User: The target is an ArsR family transcriptional regulator from a Candidatus Woesearchaeota archaeon.

Target sequence: MINMNFHDEKTLFRTLFGDTPKIRVLEYLLEGRELDHSIGDIAEGAGINRVTLFRMWNEMGKAQIITHTRDIGNAKLYKLNVNNSYVKILVDLFDRIINVDFQEEKLKKKVLVQ

Starting nanobody, numbered sequentially: QVKLQESGGGLVQPGESLTLSCAVSVRTFYILYMGWYRQAPGKQREMVASIRPRGRIFYLDSVKGRFTVSRDNTKNTVKLQMNSLKPEDTAIYYCNAYVYSGDGSESYWGQGTQVTVSS

The two are predicted to dock like this:
Amino acid sequence: MINMNFHDEKTLFRTLFGDTPKIRVLEYLLEGRELDHSIGDIAEGAGINRVTLFRMWNEMGKAQIITHTRDIGNAKLYKLNVNNSYVKILVDLFDRIINVDFQEEKLKKKVLVQ
Amino acid sequence: QVKLQESGGGLVQPGESLTLSCAVSVRTFYILYMGWYRQAPGKQREMVASIRPRGRIFYLDSVKGRFTVSRDNTKNTVKLQMNSLKPEDTAIYYCNAYVYSGDGSESYWGQGTQVTVSS
């Protein structure tokens, strides 16, 4: 089922690294790094189907990019592994990219309003 | 200097609503993330809701469907609408801003506002 939502907006992060399912999942996990999430939440939030997410999940776990946190009923919850040193580098890079993206959006709005 | 001022806490009955508000005052910094955390007695501080610059929102699972976060990037304010309040929502609620200064990012916190839901 095709669902139109705001995932179709191009961000600077996806422009720089490619608008692929893996990059969309990383973007979701980076933005939501303070919470754990179910597989369903990640797929929906990233705008991809669950089959696509399952294909990458083993690789992301092996790379220690994600970590299992807890179970709620039948759902396993996962989180970005911010204790991993190269995930910390990714977080810093992401925050710098988001800042540039956000400042450019503000500048576009100022120009249009004047 | 970054300043955060919360308002809107109080004592309510189960099932009632409250709206928390927070104004974030900055001069030369950019606010990336805005949100709310809470801390109940004897528990660790936990994120309740957070909103990103492009509007993606994250909620604590136990408040999904009951709480709504919003931000006004022009006024640098964040609000938390809390509906269907339960006794387990009793906590000190802290406004949070994740702020970029050109050299890096840093979290800033308000002093907190008490929300008490009587049983």
């Amino acid at each position: 089922m095709i669902n139109m939502n705001f995932h179709d907006e191009k961000t600077l992060f996806r422009t720089l690294f490619g608008d692929t399912p893996k990059i969309r999942v990383l973007e979701y996990l980076l933005e939501g790094r303070e919470l754990d999430h179910s597989i369903g939440d990640i797929a929906e939030g990233a705008g991809i189907n669950r089959v696509t997410l399952f294909r990458m999940w083993n690789e992301m776990g092996k790379a220690q990019i994600i970590t299992h946190t807890r179970d709620i009923g039948n759902a396993k919850l996962y989180k970005l592994n911010v204790n991993n040193s190269y995930v910390k580098i990714l977080v810093d890079l992401f925050d710098r990219i988001i800042n540039v993206d956000f400042q450019e959006e503000k500048l576009k709005k100022k120009v249009l309003v004047q | 200097q970054v300043k955060l001022q919360e308002s809107g806490g109080g004592l309510v009955q189960p099932g009632e609503s409250l709206t928390l508000s927070c104004a974030v005052s900055v001069r030369t910094f950019y606010i990336l993330y805005m949100g709310w955390y809470r801390q109940a007695p004897g528990k660790q501080r936990e994120m309740v809701a957070s909103i990103r610059p492009r509007g993606r929102i994250f909620y604590l699972d136990s408040v999904k469907g009951r709480f709504t976060v919003s931000r006004d990037n022009t006024k640098n304010t964040v609000k938390l609408q809390m509906n269907s309040l339960k006794p387990e929502d009793t906590a000190i609620y802290y406004c949070n801003a994740y702020v970029y200064s050109g050299d890096g990012s840093e979290s800033y916190w308000g002093q907190g506002t008490q929300v008490t839901v009587s049983s």

Advisor: Every structure and binding outcome here is a computed prediction, not a measurement.

User: Is I31→L, in CDR1, predicted to bind worse than the starting sequence?

Advisor: Yes, worse. Isoleucine only grazes the target's F102, while leucine rests against F102 and E105. But the pose shifts, and despite some new contacts, the binder's Y30, L32 and P53 lose their packing against the target's Q103, N99 and F102. That may outweigh the local gain.

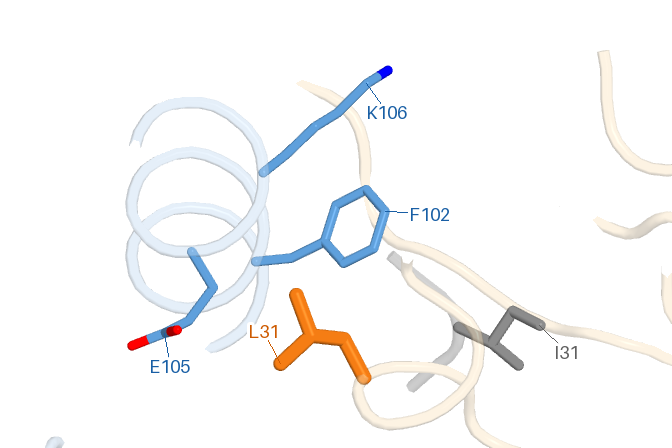
I31→L near the target's F102 and E105, with the old binder overlaid on the new pose (old side chain gray, new orange, target residues blue). Throughout, dashed lines are the polar contacts of just the one model drawn; some don't hold up in repeat predictions, and the text doesn't count them.

User: How does R56→N, in CDR2, alter the modelled interaction?

Advisor: It is greatly diminished. Arginine forms salt bridges with the target's E27 and E31, lies against Y28 and hydrogen-bonds to the G45 backbone. Short, neutral asparagine probably cannot span this acidic patch, and no reliable pose emerges.

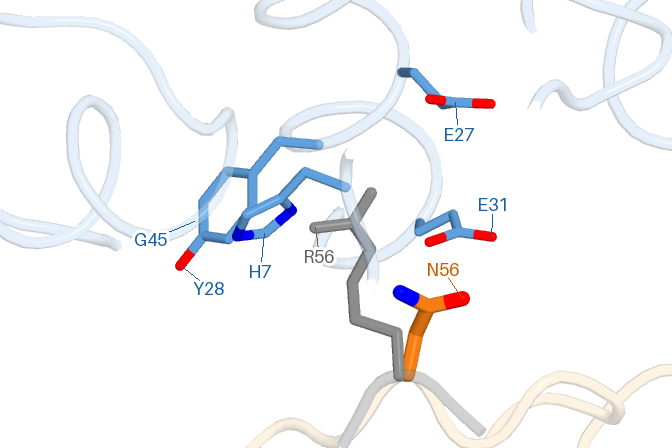
R56→N overlaid on the parent's pose, near the target's E27, Y28, E31 and G45.

User: Is F58→Y, in CDR2, a gain, a loss or neutral?

Advisor: A large predicted loss. Phenylalanine nestles among the target's Y28, E31, G32 and H37, whereas the tyrosine variant cannot be placed with confidence. The site may have no room for the hydroxyl.

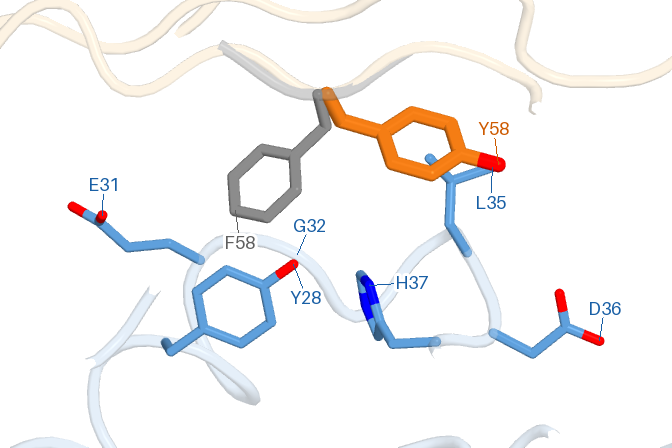
F58→Y overlaid on the parent's pose, near the target's Y28, E31, G32 and H37.

User: R54→N, in CDR2, binds about as well as the parent sequence. True or false?

Advisor: False; it is predicted to bind worse. Arginine's salt bridges with the target's E9, D101 and E105 give way to a hydrogen bond with E31. The pose moves, and the binder's R56 loses its bridge to the target's E27. Positive charge seems to suit this acidic cluster.

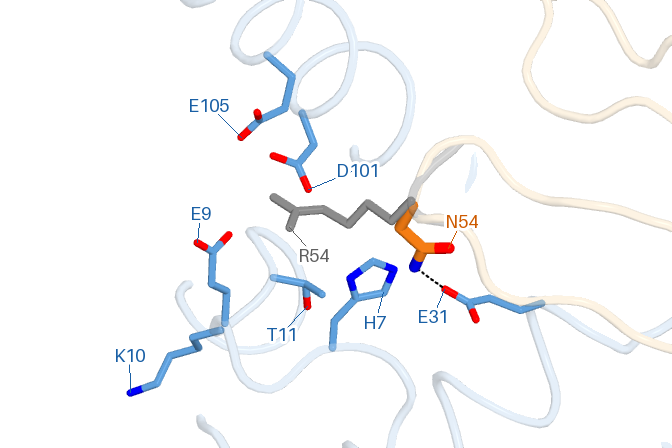
R54→N with the target's E9, E31, D101 and E105.

User: Does F58→L disrupt association?

Advisor: Yes, severely in the prediction, leaving no trustworthy pose. Leucine is hydrophobic too, but lacks the flat ring that meets the target's Y28, G32 and H37. Together with the tyrosine result, this suggests a close shape requirement.

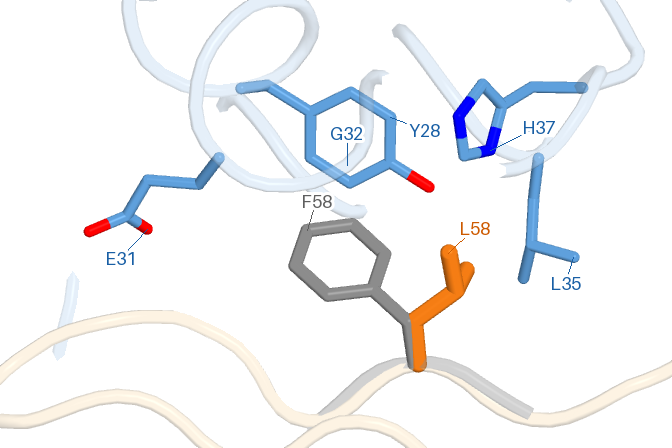
F58→L overlaid on the parent's pose, near the target's Y28, G32 and H37.

User: Is binding enhanced by R56→S?

Advisor: No, predicted binding is much diminished, and the placement is uncertain. Serine has neither the reach nor the charge with which arginine engages the target's E27 and E31.

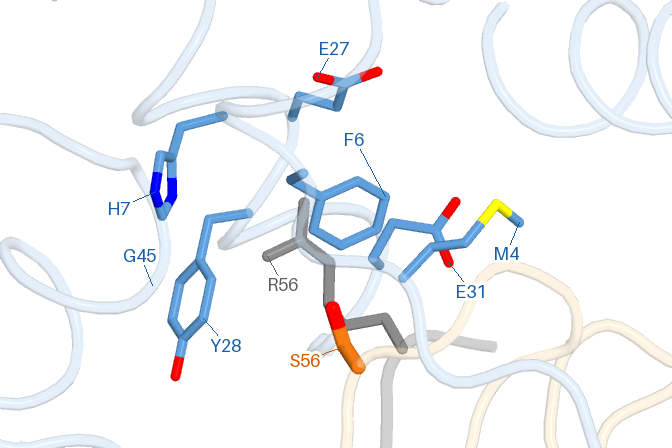
R56→S with the target's E27, Y28, E31 and G45.

User: Is R56→E worse than the parent sequence?

Advisor: Yes, it is predicted to be far worse, with no dependable pose. Glutamate would bring negative charge to the target's E27 and E31, probably replacing attraction with repulsion.

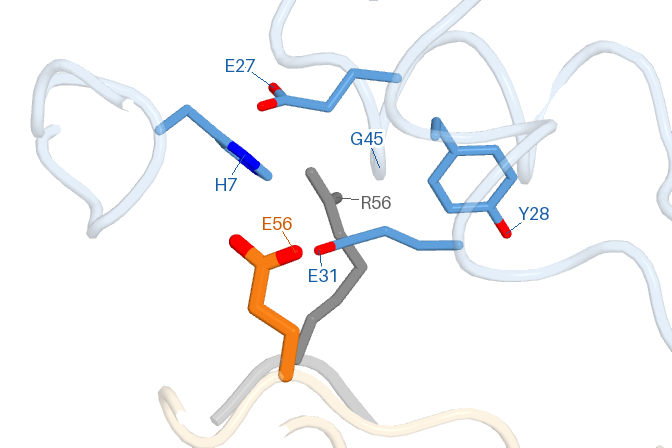
R56→E overlaid on the parent's pose, near the target's E27 and E31.

User: What does Y98→R, in CDR3, do to the interaction?

Advisor: The modelled interaction is diminished. Tyrosine leans on the target's D95 and hydrogen-bonds to it. Arginine might seem a natural partner for aspartate, but it loses those contacts and sits near the target's R33, a like charge.

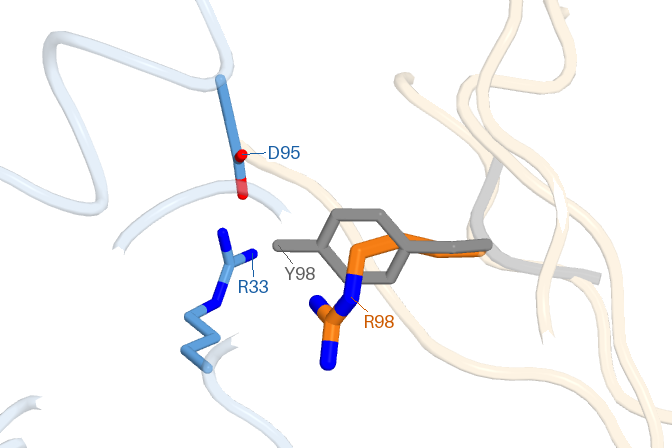
Y98→R with the target's R33 and D95.

User: How would you label Y30→T, in CDR1?

Advisor: A predicted gain. Tyrosine simply rests on the target's Q103. Threonine hydrogen-bonds to N99 and Q103 and fits against N99 and F102, so a small polar side chain appears to suit this helix face better. The binder's R56 also picks up the target's F6. Y30→T joins the parent sequence.

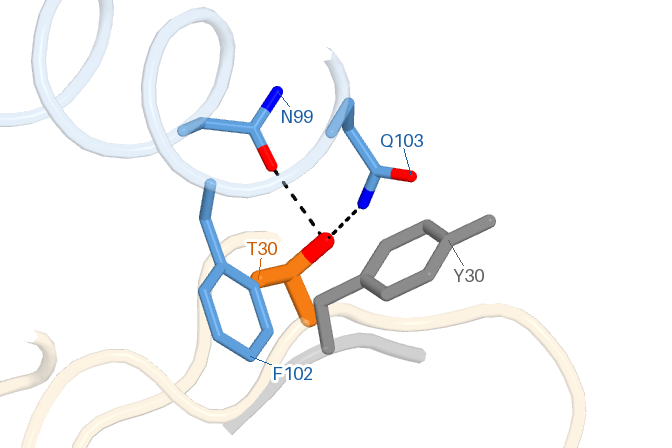
Y30→T with the target's N99, F102 and Q103.

User: R56→V and this new parent sequence bind about equally. True or false?

Advisor: False; the variant is expected to bind far worse. Valine just brushes the target's E31, giving up arginine's salt bridge there, its packing with F6 and Y28, and its hydrogen bond to G45. A small hydrophobic residue seems no better a substitute than the polar ones.

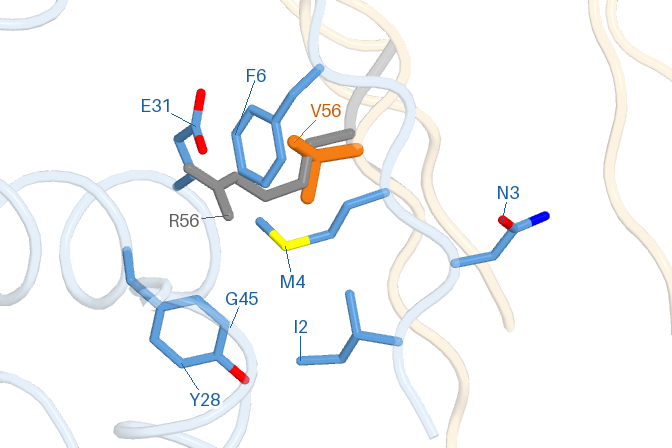
R56→V with the target's F6, Y28, E31 and G45.

User: With T30 in place, does Y98→R disrupt association?

Advisor: Yes, the prediction is again worse. Here tyrosine hydrogen-bonds to both the target's R33 and D95. Arginine finds a salt bridge with E34, but leaves D95 and presses against the positive R33 as the pose shifts. The new bridge apparently does not compensate.

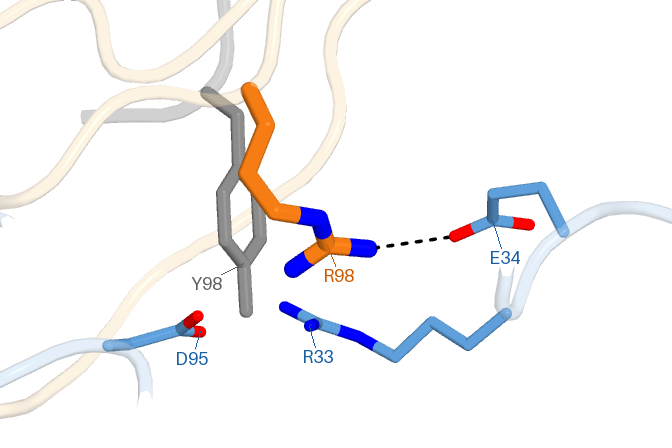
Y98→R with the target's R33, E34 and D95.

User: Does Y98→F enhance binding?

Advisor: No, predicted binding is diminished. Phenylalanine keeps the ring, but loses the hydrogen bonds to the target's R33 and D95 and hardly reaches either residue. This points to tyrosine's hydroxyl as important, although other contacts change too.

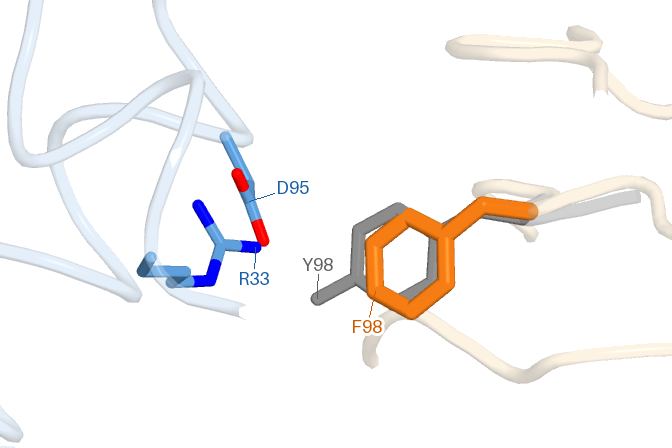
Y98→F with the target's R33 and D95.

User: Is P53→V, in CDR2, worse than the parent sequence?

Advisor: No, it is predicted to be better. Proline touches the target's I98 and F102, and valine only F102, so the local contacts do not explain it. The benefit may come from a loop adjustment: the binder's R52 gains a salt bridge and its Y33 a hydrogen bond, both with the target's E34, although some other contacts lapse. P53→V is carried forward.

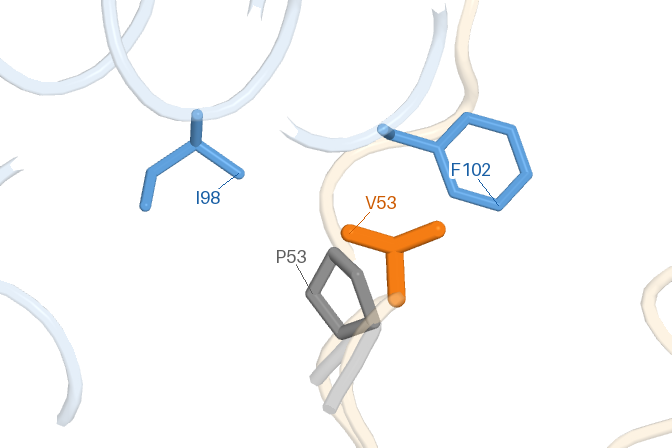
P53→V with the target's I98 and F102.

User: How does Y59→M, in CDR2, alter the interaction?

Advisor: It leaves the modelled interaction essentially unaltered. Either side chain only skims the target's L35, so little seems to depend on this position. The parent sequence keeps Y59.

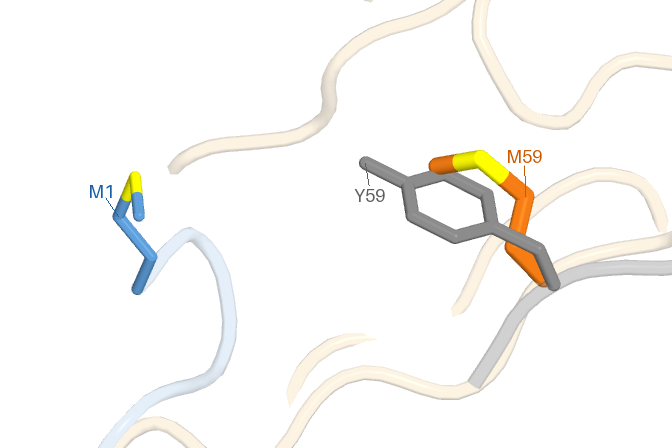
Y59→M with the target's M1.

User: Gain, loss or neutral for S105→T, in CDR3?

Advisor: Neutral, as predicted binding hardly moves. Serine's hydrogen bond to the target's D95 becomes a packing contact, while the binder's Y98 stops packing against that residue. With small gains elsewhere, the changes appear to cancel. S105 stays.

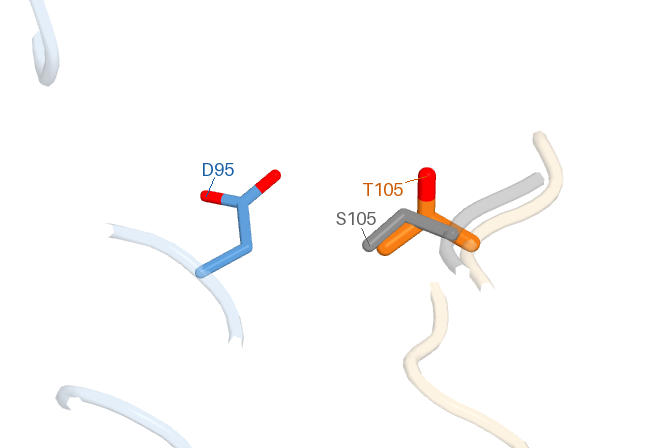
S105→T with the target's D95.

User: G55→Y, in CDR2, binds about as well as the parent sequence. True or false?

Advisor: False; it is predicted to bind far worse. Neither residue makes lasting contact with the target, and the small changes elsewhere do not account for the drop. Glycine may permit a backbone turn that positions the binder's R54 and R56.

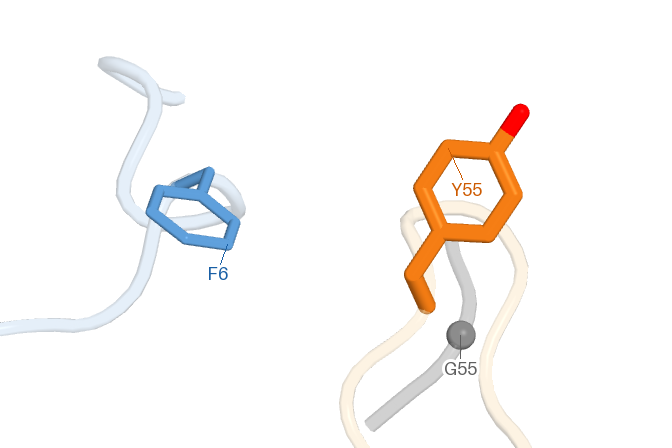
G55→Y with the target's F6.

User: Does Y33→K, in CDR1, disrupt association?

Advisor: No, the prediction is that association is promoted. Tyrosine hydrogen-bonds to the target's E34, while lysine keeps the packing and forms a salt bridge with it. The binder's R56 also regains its bridge to the target's E27. These charge pairs plausibly outweigh the binder's R52 coming close to the target's R33. Y33→K is kept.

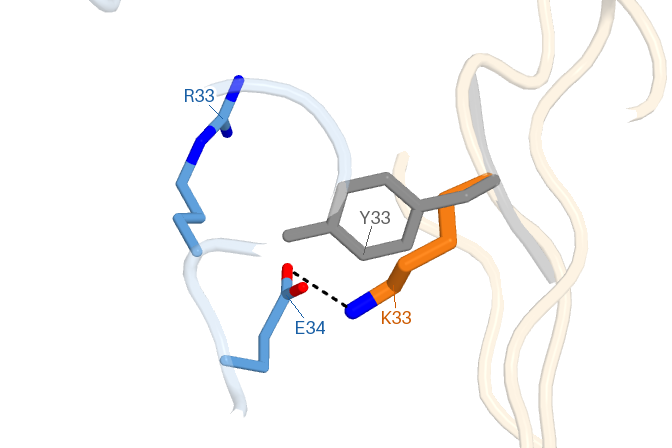
Y33→K with the target's R33 and E34.

User: Which design is best overall, and what does this target want from a binder?

Advisor: The best carries Y30→T/Y33→K/P53→V. It has a confidently modelled interface and is predicted to bind far better than the start.

Final sequence: QVKLQESGGGLVQPGESLTLSCAVSVRTFTILKMGWYRQAPGKQREMVASIRVRGRIFYLDSVKGRFTVSRDNTKNTVKLQMNSLKPEDTAIYYCNAYVYSGDGSESYWGQGTQVTVSS

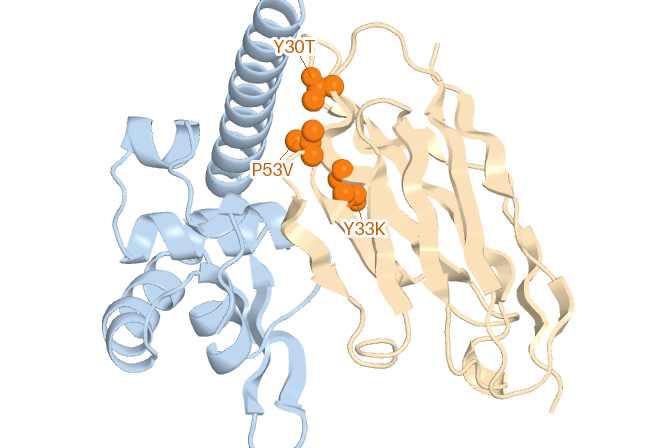
The final complex, with the target pale blue, the binder pale orange and the side chains that differ from the start as orange spheres.

The predictions favor long, positive side chains facing the target's acidic residues: binder R56 at E27 and E31, R54 at D101, and K33 and R52 at E34. They also favor phenylalanine at binder position 58, fitted among the target's Y28, G32 and H37, and tyrosine at 98, its hydroxyl linking the target's R33 and D95. Along the target helix bearing N99, F102 and Q103, they prefer a small hydrogen-bonding threonine at binder position 30 and valine at 53.

Binder positions 59 and 105 tolerate the edits tried. The predictions argue against shortening or reversing the charge of R56, neutralizing R54, reshaping F58, putting bulk at G55 or swapping I31 for leucine. Positive charge is not welcome everywhere: at binder position 98, it meets the target's own R33.